The binder covered a surface of a Streptomyces phosphopantetheine-binding protein where a helix and a neighboring loop exposed a hydrophobic patch, bordered along one side by acidic residues.

Target sequence: MVAHAPTVTSEMILRLIRSQIPDIFAERPLSEDADLWQAGMDSLSSVAVVVAVEEEYDVEFPDELLTREVFSSAAAISAAVRGLVD

The starting design was a two-helix, 65-residue minibinder: QIDVDDAFRFWREERREVKREFRRERKGNSDFDSPEQKKEYREMMRKARKTVISFLEKLEEEEAQ

Folding the sequences together gives this model.
């Protein structure tokens, strides 16, 4: 049996974001570096992503990580989550 | 059009309320992290996530008038 929890990847985060805000993926796929705010994520949908990430990975973002910058891309979110679970 | 900083603040406040309530319920009880207390905490947090999303949806509906 594989004993390791998988490392959180940007692809995992992108799939989770798609589940919460499918509309910003409607025209084309987003890369891990795509700016989510420019793609159409707004205040409501950003909180939906935050809480979905916290539930999925059983983490709580500290105040210093609950920022526009951390939530600007899947790469930034995945890096933040990895920092919290490691 | 709710400001992002306000939206994140609403979630932080709701999460803080869960922690305050959870601490109050543990007062004078078992010291730590029984499986039942962990399950209760996760349940309270799940409800808080639903609460904040519903709250923000209402605010956006009011702004859309």
């Amino acid at each position: 049996m594989v004993a390791h929890a998988p490392t959180v990847t940007s692809e995992m985060i992108l799939r989770l974001i798609r589940s919460q805000i499918p509309d910003i993926f409607a025209e084309r796929p987003l890369s891990e570096d795509a700016d989510l705010w420019q793609a159409g994520m707004d205040s409501l949908s950003s909180v939906a992503v935050v809480v979905a990430v916290e539930e999925e990975y059983d983490v709580e973002f500290p105040d210093e990580l609950l920022t526009r910058e951390v939530f600007s891309s899947a790469a930034a979110i995945s890096a933040a989550v990895r920092g919290l679970v490691d | 059009q709710i400001d992002v900083d306000d939206a994140f603040r609403f979630w932080r406040e709701e999460r803080r309320e869960v922690k305050r309530e959870f601490r109050r319920e543990r007062k004078g009880n078992s010291d730590f992290d029984s499986p039942e207390q962990k399950k209760e905490y996760r349940e309270m947090m799940r409800k808080a996530r639903k609460t904040v999303i519903s709250f923000l949806e209402k605010l956006e509906e009011e702004e859309a008038q």

All structures were predicted, and every change in binding was a computational model's assessment of them, not a measurement. Each candidate carried binder mutations made on the parent, the best design up to that point.

The first candidate was Ile2Ser/Ala7Gly/Phe8Tyr/Glu57Tyr. Ile2 and Ala7 had touched target Ser43, Glu57 had met target Leu44, and Phe8, on the first helix, had sat among target Ser46, Val47, Val50, Leu66, Thr67 and Phe71. Predicted affinity decreased. Tyr8 hydrogen-bonded to target Ser46 but lost Phe71, and contacts with target Ser43 thinned. Glycine may also have loosened the helix.

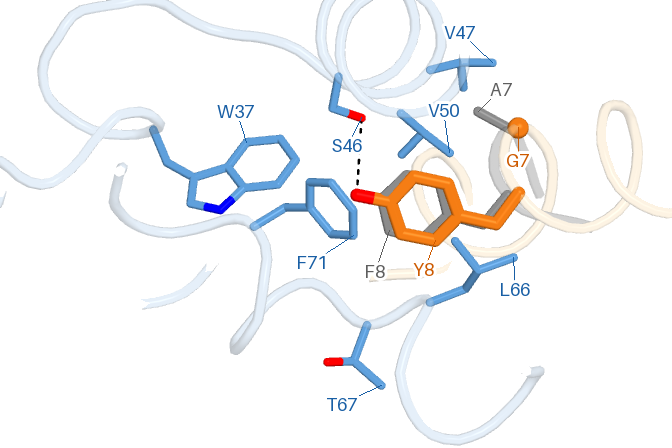
Phe8Tyr and Ala7Gly, with old side chains gray, new ones orange, and target residues including Ser46, Val47 and Phe71 blue. The close-ups each come from a single predicted structure, whose polar contacts are dashed; the text counts only contacts that most of the models share.

Phe8Tyr/Arg15Val paired the same tyrosine with replacement of an arginine that had bonded to target Glu54 and the Phe61 backbone. It ranked lower. Val15 only grazed target Glu60, and its inability to form either polar link was a likely cause.

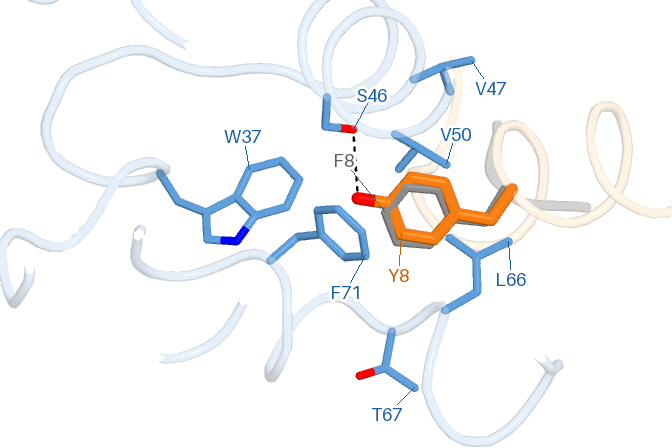
Phe8Tyr among target Ser46, Val50, Leu66 and Phe71.

Phe8Ile/Arg12Tyr altered the ring in the hydrophobic patch and an arginine that had lain against target Leu66, salt-bridged to Asp63. Predicted affinity decreased sharply. The binder could not be placed reliably, leaving no contacts to explain the loss.

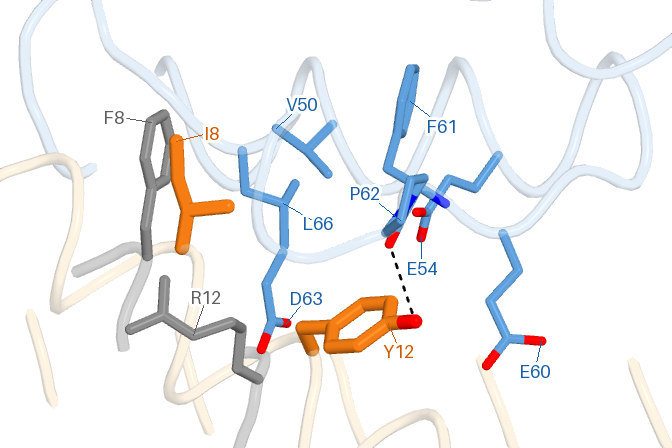
Phe8Ile and Arg12Tyr with target Val50, Asp63 and Leu66.

Val4Tyr/Ala7Leu/Arg12Lys/Arg49Tyr enlarged two small residues beside target Ser43 and replaced the arginines paired with target Asp63 and Glu55. It came out far behind in the prediction, with no dependable binding geometry. Crowding and lost charge pairing were both plausible causes.

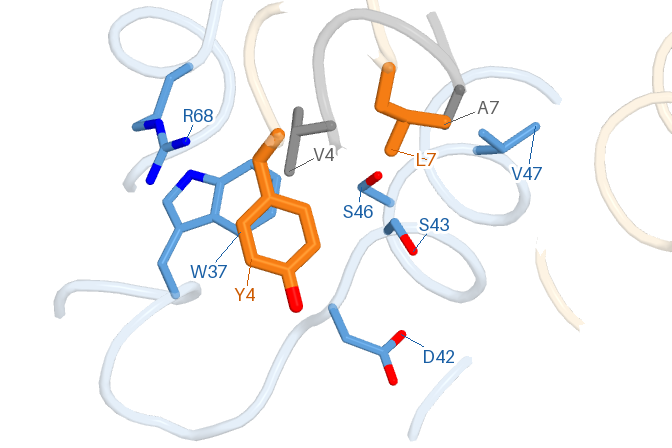
Val4Tyr and Ala7Leu with target Trp37, Ser43 and Arg68.

In Ile2Pro/Arg12Leu/Leu56Phe/Glu60Pro, the first two sites had bonded to target Ser43 and Asp63, respectively, and the others had touched target Leu44. The candidate was less likely to bind, by the model. Leu12 kept its packing without the salt bridge, while Pro60 lost contact and may have disturbed the end of the second helix.

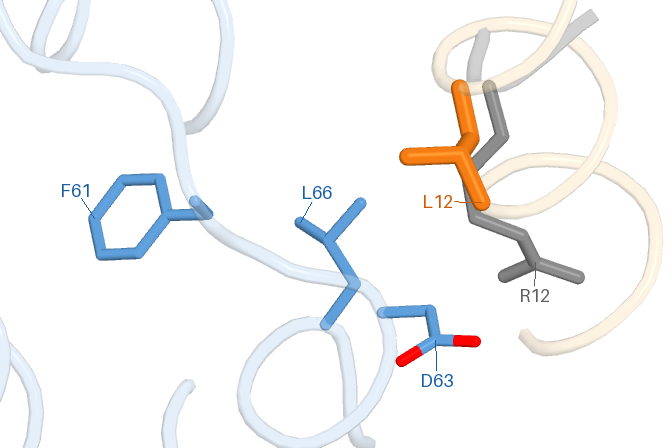
Arg12Leu beside target Phe61, Asp63 and Leu66.

Phe8Tyr/Trp11Tyr changed both interface aromatics of the first helix. Trp11, a turn beyond the ring in the patch, had rested on target Val51 and hydrogen-bonded to Glu54. Predicted affinity increased, and this candidate became the parent. Tyr11 kept those contacts and added target Val50, Tyr8 bonded to target Ser46, and binder Arg16 gained a salt bridge to target Asp63. Since Tyr8 had also appeared in losing candidates, the smaller ring at position 11, or the pairing of the two, probably mattered.

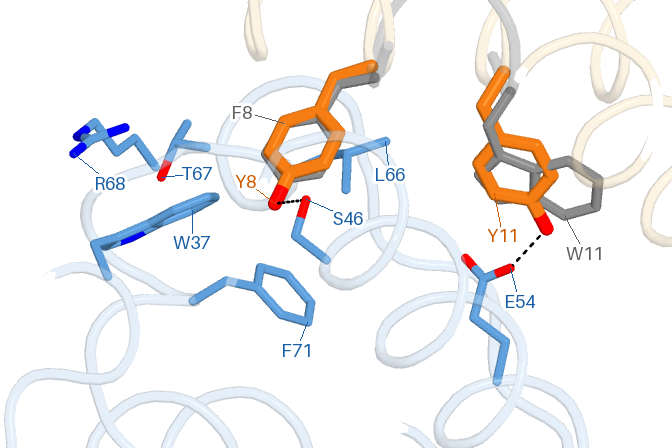
Phe8Tyr and Trp11Tyr with target Ser46, Glu54 and Leu66.

Lys19Arg/Arg46Ser/Ile53Leu/Glu63Leu followed. Lys19 had paired with target Glu60, Arg46 had leaned on target Glu55, Ile53 had covered target Val47 and Ala48, and Glu63 had made no lasting contact. The candidate came out ahead in the prediction, and all four mutations were carried forward. Arg19 retained the salt bridge, Ser46 hydrogen-bonded to target Glu55, and Leu53 additionally reached target Val51. Fuller coverage of the target helix may have helped, although no mutation was tested alone.

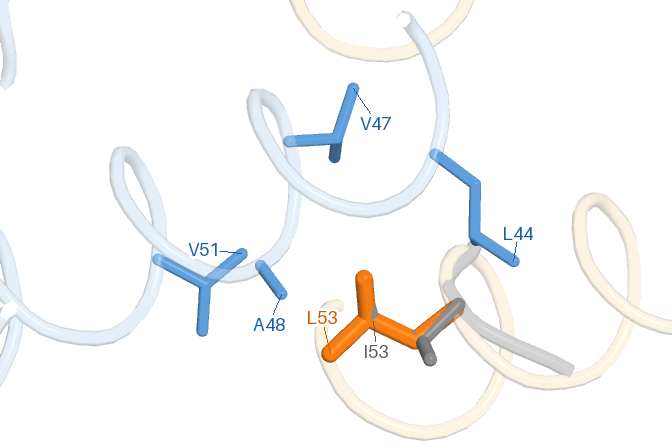
Ile53Leu against target Val47, Ala48 and Val51.

Ile2Leu/Phe10Val changed a residue whose backbone had bonded to target Ser43 and another with no stable target contact. Predicted affinity was essentially unchanged, so the parent was kept. Leu2 preserved the bond, which needs no particular side chain, and its added packing on that serine brought no evident benefit.

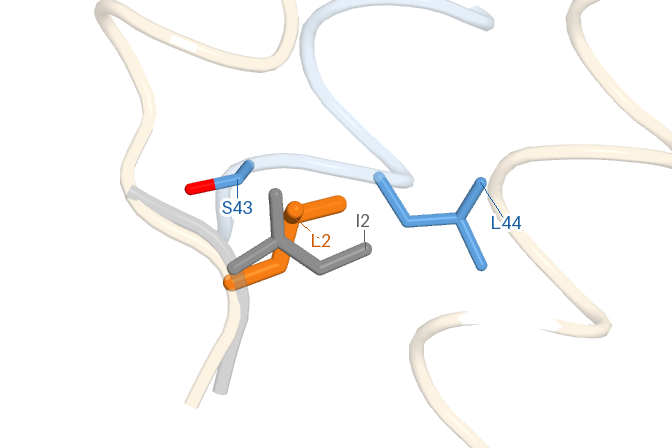
Ile2Leu beside target Ser43 and Leu44.

Arg12His/Arg15Tyr replaced the arginines paired with target Asp63 and Glu54. It ranked far lower. His12 made only a hydrogen bond to target Asp63, Tyr15 moved to target Val51 and Glu55, and binder Tyr41 lost target Glu60. Removing positive charge from this acidic edge apparently shifted the binder.

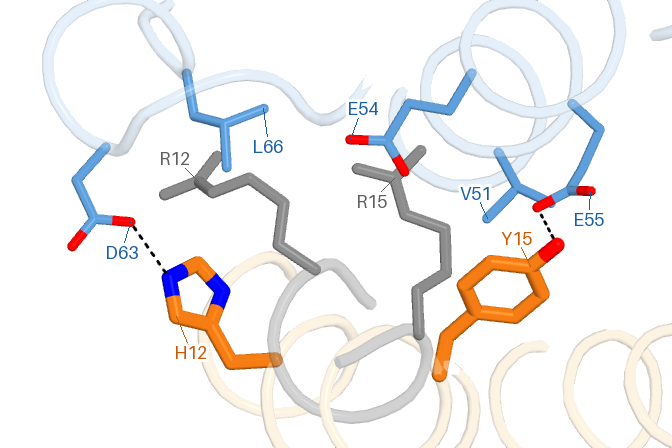
Arg15Tyr and Arg12His near target Glu54, Glu55 and Asp63, with the old binder laid onto the new pose.

In Gln1Ile/Arg12Gln/Arg16Met/Tyr41Trp, both arginines had paired with target Asp63, Tyr41 had hydrogen-bonded to target Glu60, and Gln1 had been free. A large decrease in predicted affinity followed. Gln12 stayed in contact and binder Arg15 picked up target Asp63, but Met16 disengaged and Trp41 scarcely reached the target. The lost charges and hydroxyl could each have contributed.

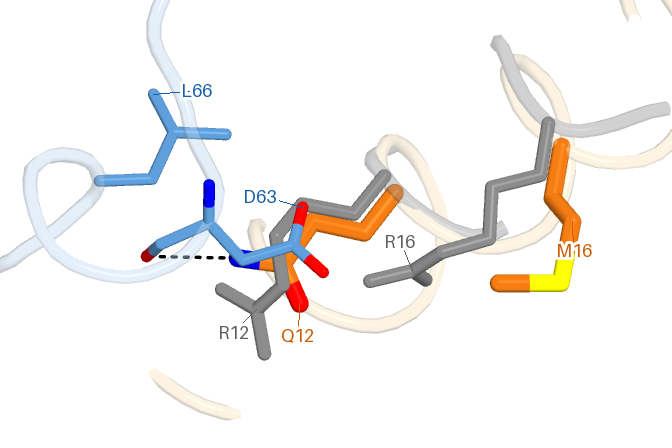
Arg12Gln and Arg16Met with target Asp63 and Leu66.

Arg15Pro/Arg42Glu/Arg49Asp/Leu56Ile replaced arginines that had bridged to target Glu54, Glu55 and Asp58, plus a leucine on target Val47. By the model, binding became far less likely, and no trustworthy arrangement emerged. Proline probably disrupted the first helix, while the new carboxylates would be expected to repel the acidic edge.

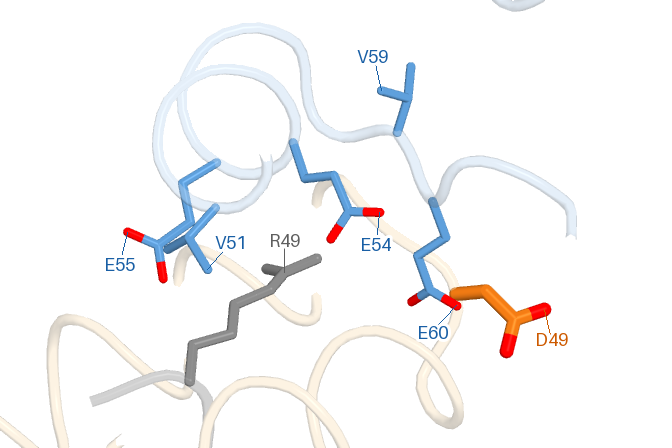
Arg49Asp near target Glu54 and Glu55, with the variant laid onto the earlier design's pose.

Tyr8Phe/Arg12Ala/Val52Ala/Glu57Lys changed residues that had, in order, bonded to target Ser46, paired with Asp63, brushed Val47 and rested on Leu44. It ranked about level with the parent and was not adopted. Phe8 traded its hydrogen bond for contacts with target Trp37 and Phe71, and Ala12 hardly touched the target. Binder Arg15 formed a bridge to target Asp63, suggesting that neighboring arginines could cover for Arg12.

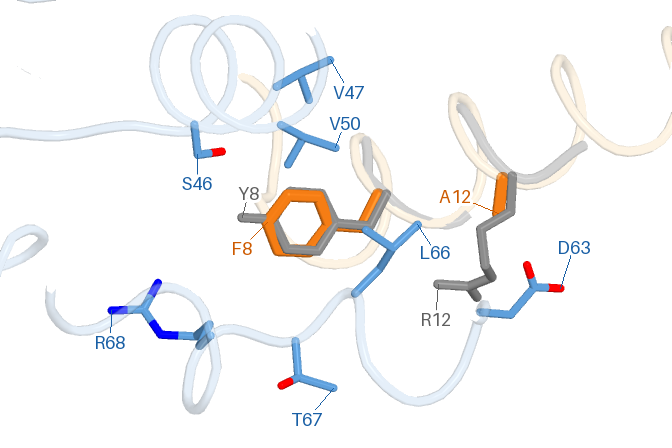
Tyr8Phe and Arg12Ala with target Ser46, Asp63 and Leu66.

Tyr8Arg/Arg15Gln exchanged the ring in the hydrophobic patch and the arginine linked to target Glu54 and Phe61. Predicted affinity decreased steeply, and the model settled on no convincing complex. Placing a charge among nonpolar residues while removing one from the acidic edge was probably costly.

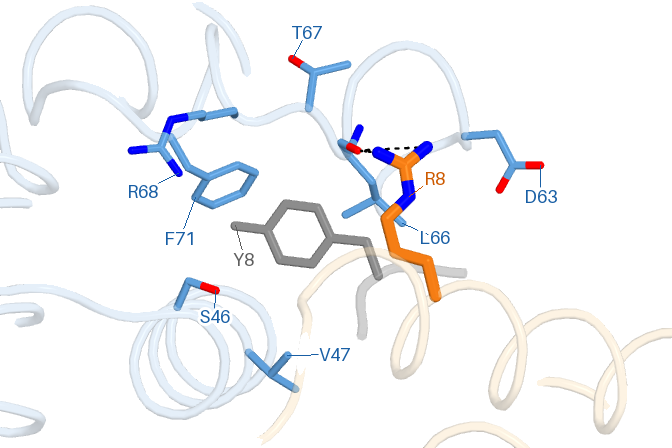
Tyr8Arg with target Val47, Leu66 and Phe71.

Tyr41Lys/Glu57Leu altered the second helix where it had met target Glu60 and Leu44. The prediction put it far behind. Leu57 still lay on target Leu44, but Lys41 found no steady partner despite its complementary charge, pointing to the loss of tyrosine's packing and hydrogen bond as the likelier cause.

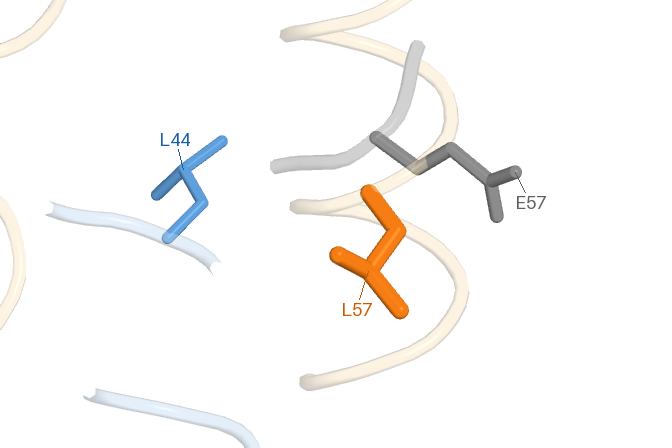
Glu57Leu beside target Leu44.

In Arg49Thr/Glu57Phe, the arginine had stretched across target Val51 to Glu54 and Glu55, and the glutamate had touched target Leu44. The candidate ranked much lower. Phe57 maintained its contact, whereas Thr49 reached only target Val51, presumably lacking the length and charge to engage the acids.

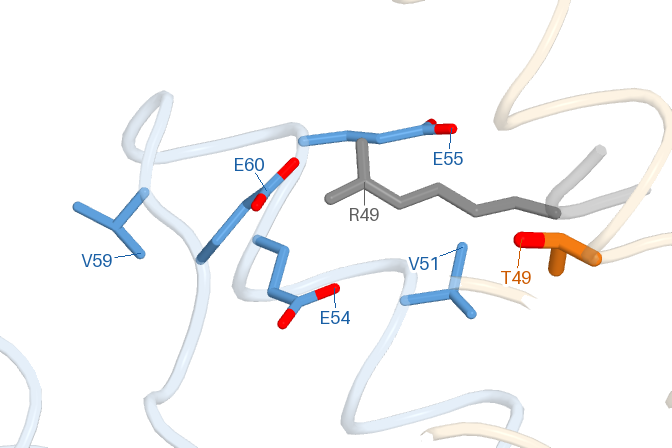
Arg49Thr with target Val51, Glu54 and Glu55.

Leu53Glu/Glu57Tyr replaced the leucine covering target Val47, Ala48 and Val51, along with the glutamate on target Leu44. Binding was less likely, by the model. Tyr57 stayed on that leucine, but Glu53 retained only target Val51, consistent with a carboxylate being poorly suited to a nonpolar surface.

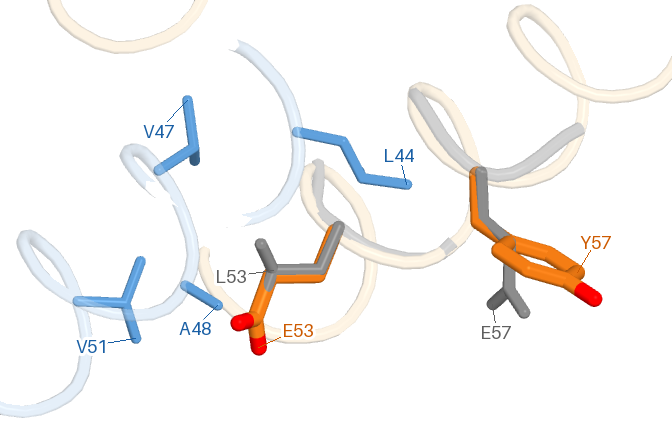
Leu53Glu and Glu57Tyr along target Leu44, Val47, Ala48 and Val51.

Tyr11Phe/Arg16Tyr/Arg49Trp/Leu53Met changed three polar partners of target Glu54, Glu55 and Asp63, together with the leucine on the target helix. Predicted affinity decreased greatly. Phe11 spread over more hydrophobic surface and Met53 shifted toward target Leu44, but the hydrogen bond at binder position 11 and the salt bridges at 16 and 49 disappeared. Nonpolar packing seemingly could not replace them.

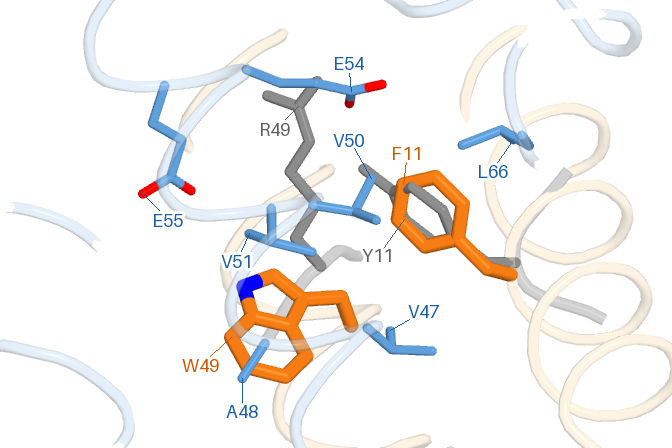
Tyr11Phe and Arg49Trp with target Val50, Val51, Glu54 and Glu55.

Glu57Leu/Glu60Ala removed two binder glutamates that had touched target Leu44, the latter close to the like charge of target Asp42. The prediction was roughly a tie, and the parent stayed. Leu57 held its contact while Ala60 nearly lost it, so any relief of repulsion may have been offset by reduced packing. Tolerance of Leu57 here also strengthened the case against the earlier Tyr41Lys.

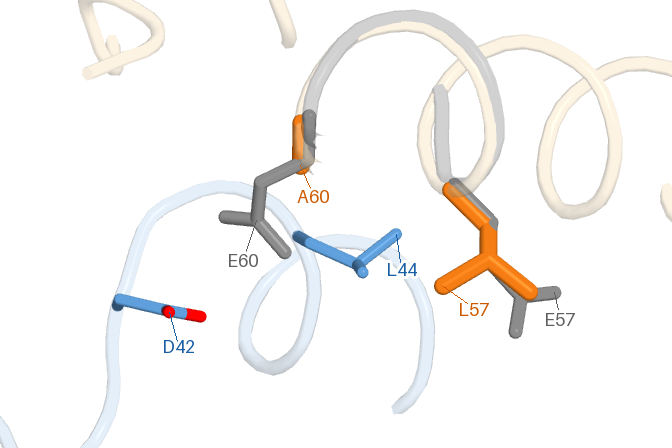
Glu60Ala and Glu57Leu near target Asp42 and Leu44.

In Ile2Gln/Val4Glu, both original residues had made backbone hydrogen bonds to target Ser43, and Val4 had also nestled against target Trp37 and Arg68. It came out far behind in the prediction. Glu4 gained a salt bridge to target Arg68, but both backbone bonds vanished, as did the bridge from binder Arg12 to target Asp63. The new charge pair may have come at the cost of seating the binder's N-terminus.

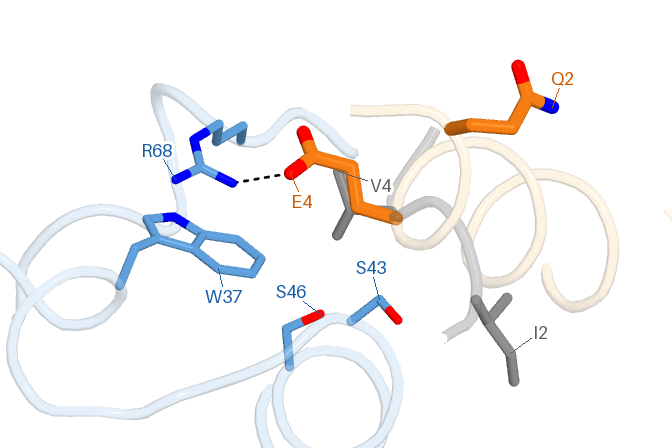
Val4Glu and Ile2Gln with target Trp37, Ser43 and Arg68.

The best design overall was Phe8Tyr/Trp11Tyr/Lys19Arg/Arg46Ser/Ile53Leu/Glu63Leu, which ranked far higher than the starting design and had a confidently predicted interface.

Final sequence: QIDVDDAYRFYREERREVRREFRRERKGNSDFDSPEQKKEYREMMSKARKTVLSFLEKLEEELAQ

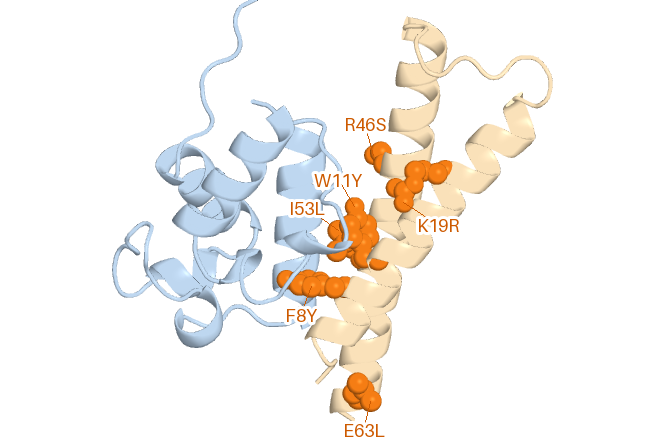
The final complex, with the target pale blue, the binder pale orange, and side chains that differ from the start as orange spheres.

The predictions favored a binder that covered the hydrophobic patch closely and met the acidic edge with long cationic side chains and hydroxyl groups. On the patch, this meant an aromatic ring at binder position 8, where tyrosine and phenylalanine both appeared acceptable, a tyrosine at 11 that could also bond to target Glu54, and leucine at 53. A compact, nonpolar Val4 accompanied the backbone bonds to target Ser43. Along the edge, binder Arg15, Arg49 and Tyr41 appeared to matter most, engaging target Glu54, Glu55 and Glu60, with support from binder arginines 12, 16, 19 and 42. Binder positions 57 and 60 tolerated some substitution.

Because mutations always came in groups, these assignments remained inferences. The predictions disfavored candidates that put charge at binder positions 4, 8 or 53, introduced glycine or proline into the helices, or traded the principal contacts with the target's acids for neutral bulk, short side chains or negative charge.